# Substitutions in an antibody against a PARP-type domain-containing protein

The target is a PARP-type domain-containing protein from a Candidatus Rokubacteria bacterium.

Target sequence: MNTQEALRRLIRRKLSDGRLPSDRIPTVWGTPSDGEKCDACDSILAKDQLLMEGTSLAGGRPVQFHVTCFQIWDEERRVLDGEAHRSSS

Starting antibody Fv, numbered sequentially along each chain: VH: EVQLLESGGGLVQPGGSLRLSCAASGFTFSKYSMSWVRQAPGKGLEWVSTIKHGSDPSYDAESVKGRFTISRDNSKNTLYLQMNSLRAEDTAVYYCAKFIFEVTPDGSEFRYDPWGQGTLVTVSS VL: QSALTQPRSVSGSPGQSVTISCTGTRSDVGLFAYISWYQQHPGKAPKVIIYDVSRRPSGVPDRFSGSKSGNTASLTISGLQAEDEADYYCSAATDTPGLFGGGTKVTVL

All structures and binding effects described here are computed predictions, not laboratory measurements.

## Heavy V103M and light Y34P/D95Y

What happens when heavy V103M joins light Y34P/D95Y? The mutant ranks far lower, with no reliable pose. Originally, heavy Val103 pairs backbones with target Val28 and rests against Phe70. Light Tyr34 lies on target Val67 and Gln71, while light Asp95 hydrogen-bonds to target Val67 and Thr68. Any of these substitutions could be responsible.

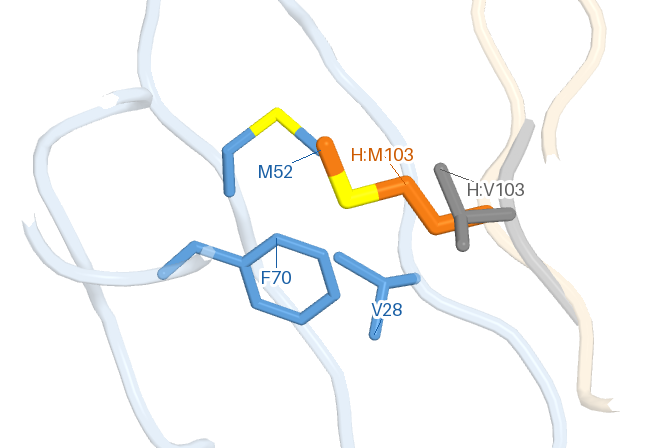
Heavy V103M, overlaid on the earlier pose near target Val28, Met52 and Phe70, with the old side chain gray, the new orange and target residues blue. Each close-up shows one of several predicted models, with close polar atoms joined by dashes; the text goes by what most predictions agree on, which may be fewer bonds.

## Light D95W

How does light D95W fare in CDR-L3? The modelled interface deteriorates. Aspartate hydrogen-bonds to target Thr68 and the backbone of helical Val67 and Thr68, whereas tryptophan only grazes target Asp48, Gln49 and Leu50. Bulk apparently cannot replace a compact hydrogen-bond acceptor.

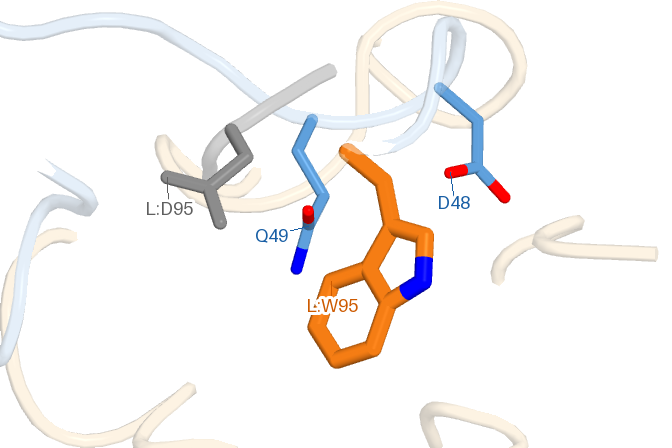
Light D95W near target Asp48 and Gln49, with the old binder overlaid on the new pose.

## Light A33D

And light A33D, in CDR-L1? The predicted effect is negative. Alanine brushes target Gln71, while aspartate finds no lasting contact. So small a loss explains little, though an unpartnered charge may be costly.

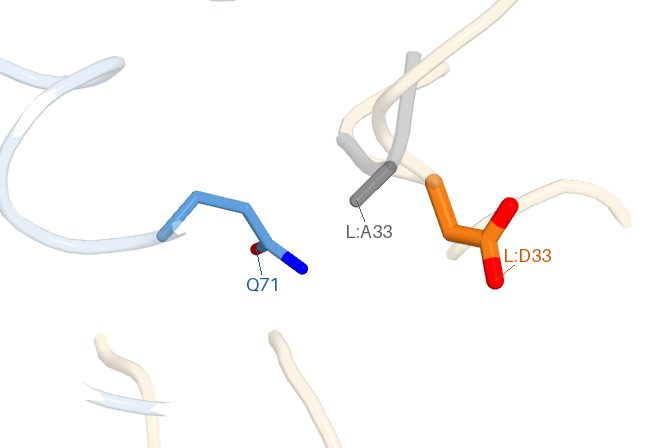
Light A33D beside target Gln71.

## Heavy F101L

What does heavy F101L do in CDR-H3? The ranking is essentially unchanged, so the starting design remains the running best. Leucine, like phenylalanine, pairs backbones with target Gly30 and nestles against Gly30 and Met52. It loses target Leu50, but heavy Phe99 now leans on that residue, perhaps compensating.

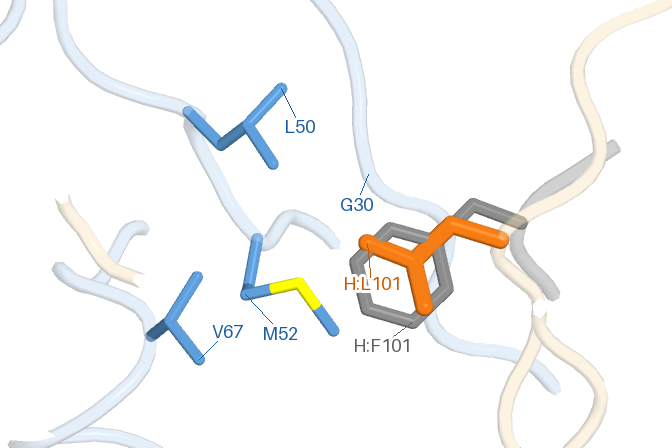
Heavy F101L among target Gly30, Leu50, Met52 and Val67.

## Heavy F99L and light L31N/T94D

What follows from heavy F99L with light L31N/T94D? The mutant ranks much lower and cannot be placed confidently. Beforehand, heavy Phe99 skims target Gly30 and Leu50, light Leu31 rests on target Gln71, and light Thr94 grazes target Leu50 and Val67. Added polarity near hydrophobic surface may hurt, but no substitution is isolated.

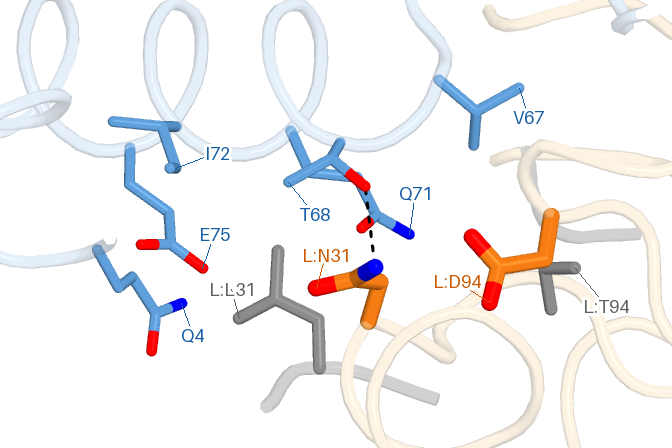
Light L31N/T94D near target Val67, Thr68 and Gln71.

## Heavy S33D and light R55K

Where does heavy S33D with light R55K land? The modelled interface improves, making this the running best. In CDR-H1, serine only brushes target Thr31 and Pro32, whereas aspartate hydrogen-bonds to Thr31, whose hydroxyl is a natural partner for a carboxylate. Light position 55 has no steady target contact either way. The new bond is a plausible cause, though neither substitution is tested alone.

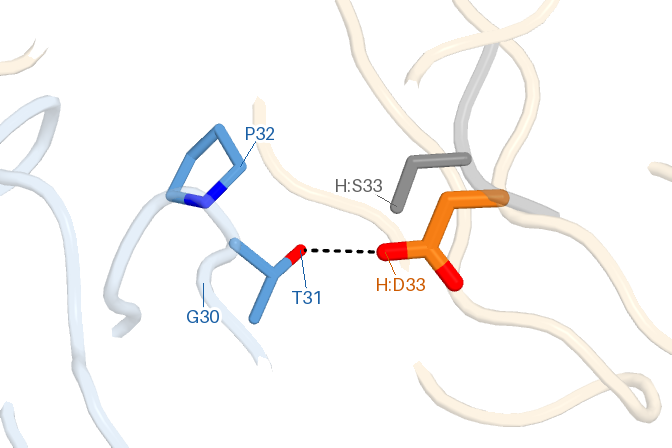
Heavy S33D beside target Gly30, Thr31 and Pro32.

## Heavy T50G/Y59F

What about heavy T50G/Y59F, both in CDR-H2? This mutant ranks lower than the running best. Threonine sits against target Pro32, a contact glycine gives up. The ring at heavy 59 keeps target Pro32 but trades the Ser33 and Asp34 loop contacts for Leu50. Thinner packing around that proline may matter, but the effects are entangled.

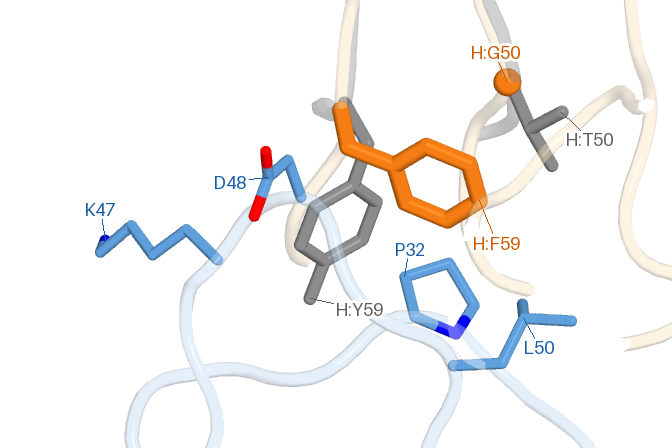
Heavy T50G/Y59F near target Pro32, Lys47, Asp48 and Leu50, with the old binder overlaid on the new pose.

## Heavy F101P

How does heavy F101P compare? The predicted effect is strongly negative, and no dependable pose emerges. Proline lacks an amide hydrogen and constrains the backbone, so it probably disrupts the pairing with target Gly30 that phenylalanine and leucine both maintain.

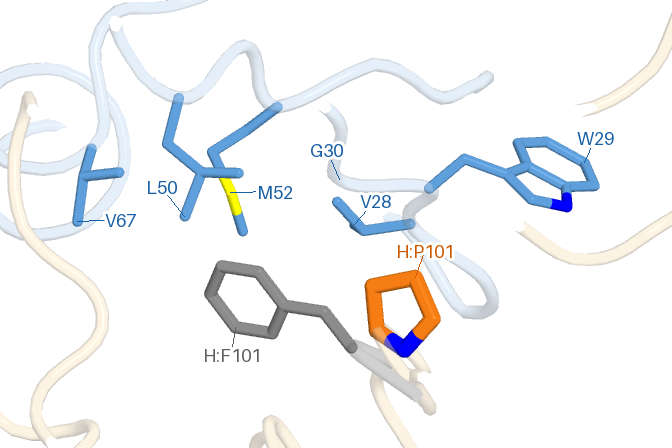
Heavy F101P near target Trp29, Gly30, Leu50 and Met52.

## Light D95P

And proline in CDR-L3, with light D95P? The modelled interface deteriorates sharply, leaving the pose uncertain. Like tryptophan, proline has no carboxylate to offer target Val67 and Thr68, and it may distort the loop as well.

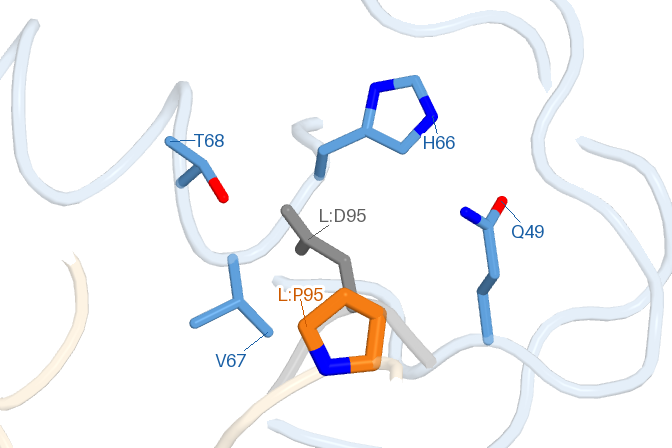
Light D95P near target Gln49, His66, Val67 and Thr68.

## Heavy D33Y

What comes of heavy D33Y? It ranks far lower. Tyrosine gives up the hydrogen bond to target Thr31, instead lying against Trp29 and Thr31 and bonding to Glu53. Light Gly30 and Leu31 gain target Gln71 and Thr68 respectively, while heavy Pro105 loses target Pro26. The contacts alone do not explain so large a drop, though the ring may shift the antibody's seating.

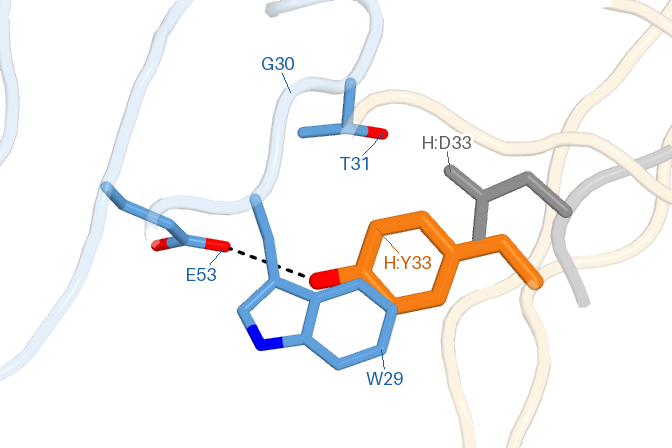
Heavy D33Y among target Trp29, Gly30, Thr31 and Glu53.

## Heavy F101T and light T94L/L99M

How do heavy F101T and light T94L/L99M fare together? The predicted effect is heavily negative, with no trustworthy pose. Small, polar threonine probably covers target Leu50 and Met52 poorly. Light Thr94 has only glancing contacts and light Leu99 no steady ones, yet their replacements could also contribute.

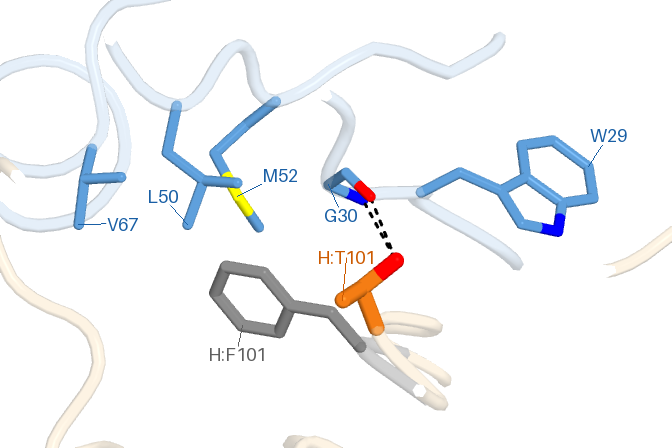
Heavy F101T near target Gly30, Leu50 and Met52.

## Heavy T50V/F99Y

What is the effect of heavy T50V/F99Y? The mutant ranks much lower and has no settled pose. Valine removes a hydroxyl from the residue against target Pro32, while tyrosine adds one to the ring skimming target Gly30 and Leu50. Either might upset a close fit.

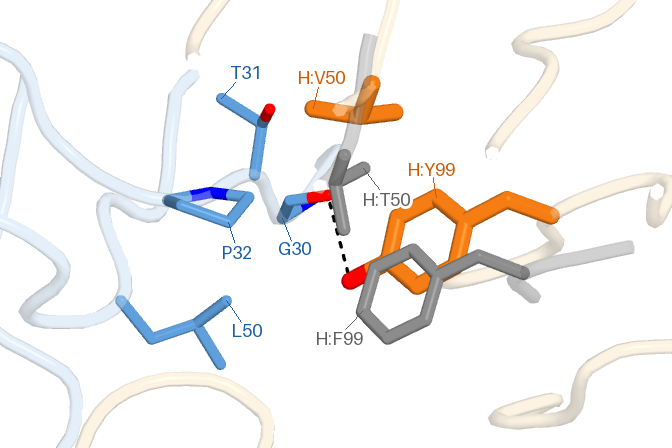
Heavy T50V/F99Y near target Gly30, Thr31, Pro32 and Leu50.

## Heavy F101Y

What does a single hydroxyl do, in heavy F101Y? The modelled interface deteriorates severely, and the pose becomes unreliable. Since leucine is tolerated here, the site beside target Leu50 and Met52 seems to need nonpolar bulk, with no room or partner for a hydroxyl.

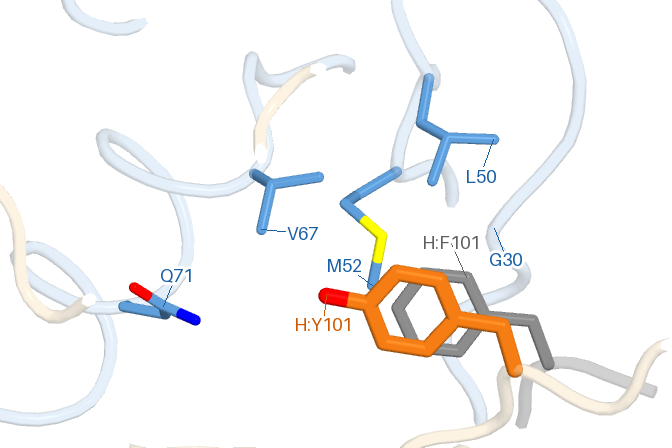
Heavy F101Y among target Gly30, Leu50, Met52, Val67 and Gln71.

## Heavy E102R

What about reversing a CDR-H3 charge with heavy E102R? The predicted effect is positive, and the mutant becomes the running best. Both residues lie against target Trp29, but arginine may suit it better through a cation–π interaction. Elsewhere, heavy Pro57 gains target Pro32 and Ser33, and heavy Tyr59 gains target Leu50, suggesting a subtle reseating.

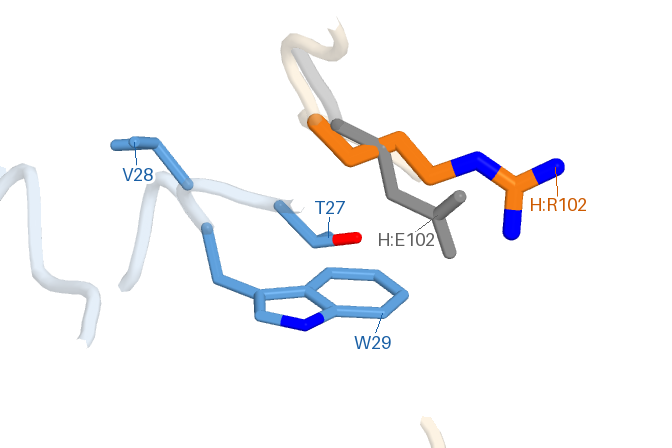
Heavy E102R beside target Thr27, Val28 and Trp29.

## Light T96S

Does light T96S matter in CDR-L3? The predicted effect is neutral, and the running best stands. Threonine grazes target Asp48 and Leu50, while serine makes no persistent contact, so the methyl group seems dispensable.

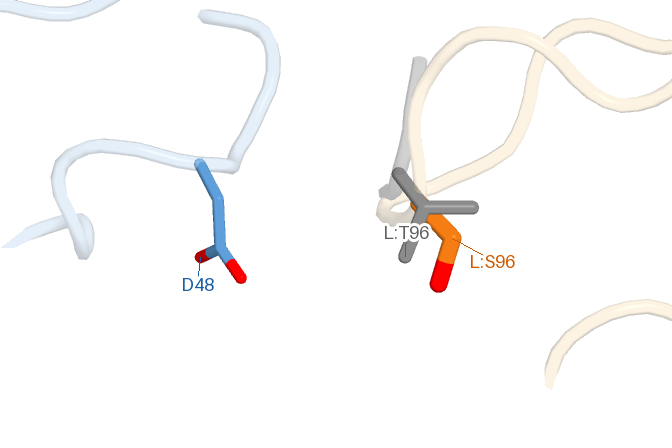
Light T96S near target Asp48.

## Heavy Y59F/P105D and light G30P

How does heavy Y59F/P105D fare with light G30P? It ranks higher and takes over as the running best. Heavy Pro105 rests on target Arg24 and Pro26; aspartate keeps Arg24 and forms salt bridges with Arg24, Arg77 and Arg78. Heavy Phe59 retains tyrosine's contacts with target Pro32, Asp48 and Leu50. Light Pro30 brushes target Gln4, where glycine had no steady contact, and light Pro97 gains target Leu50. Charge pairing is an appealing explanation, but no substitution can be credited alone.

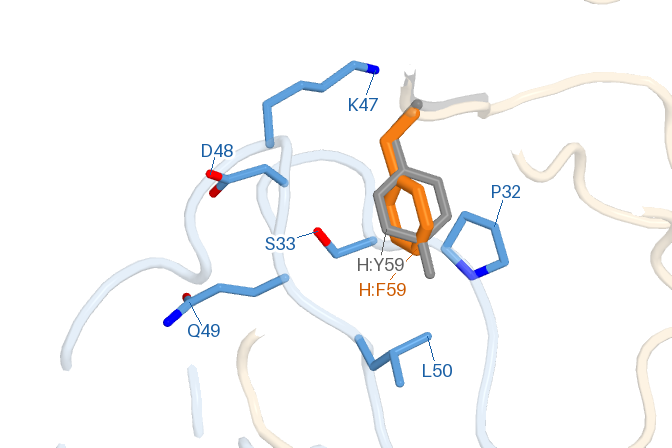
Heavy Y59F near target Pro32, Asp48 and Leu50.

## The overall best design

The best design carries heavy S33D/Y59F/E102R/P105D and light G30P/R55K. It ranks far higher than the start, with a confidently predicted interface.

Final sequence: VH: EVQLLESGGGLVQPGGSLRLSCAASGFTFSKYDMSWVRQAPGKGLEWVSTIKHGSDPSFDAESVKGRFTISRDNSKNTLYLQMNSLRAEDTAVYYCAKFIFRVTDDGSEFRYDPWGQGTLVTVSS VL: QSALTQPRSVSGSPGQSVTISCTGTRSDVPLFAYISWYQQHPGKAPKVIIYDVSKRPSGVPDRFSGSKSGNTASLTISGLQAEDEADYYCSAATDTPGLFGGGTKVTVL

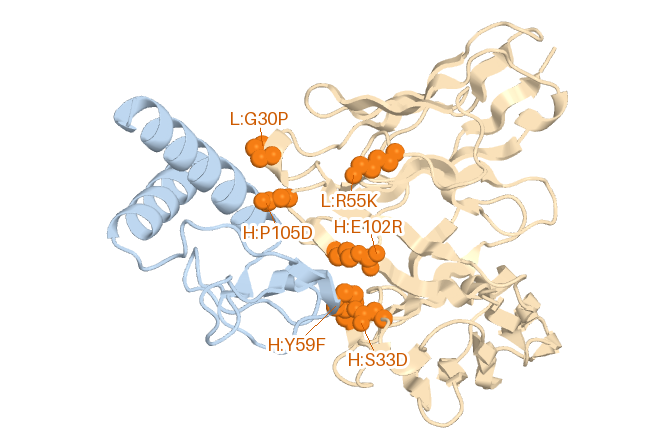
The final complex, with the target pale blue, the binder pale orange and side chains differing from the start as orange spheres.

## What this target wants from a binder

The predictions favor a CDR-H3 whose backbone pairs with the target's Val28–Gly30 strand through heavy 101 and 103. Heavy 101 needs phenylalanine or leucine by target Met52, and heavy Val103 covers target Phe70. Arginine is preferred to glutamate at heavy 102, against target Trp29.

They also favor aspartate where a partner awaits: light 95 at target Val67 and Thr68 and, on evidence from combined substitutions, heavy 33 at target Thr31 and heavy 105 at the target's arginine cluster. Heavy Thr50, Lys52, Pro57 and an aromatic ring at 59 surround target Pro32, while light Tyr34 and Pro97 cover target Val67 and Leu50 respectively.

The models argue against proline at heavy 101 or light 95, tyrosine at heavy 33 or 101, tryptophan at light 95 and aspartate at light 33. Even conservative substitutions at heavy 50 and 99 warrant caution, although these are only tested in combination.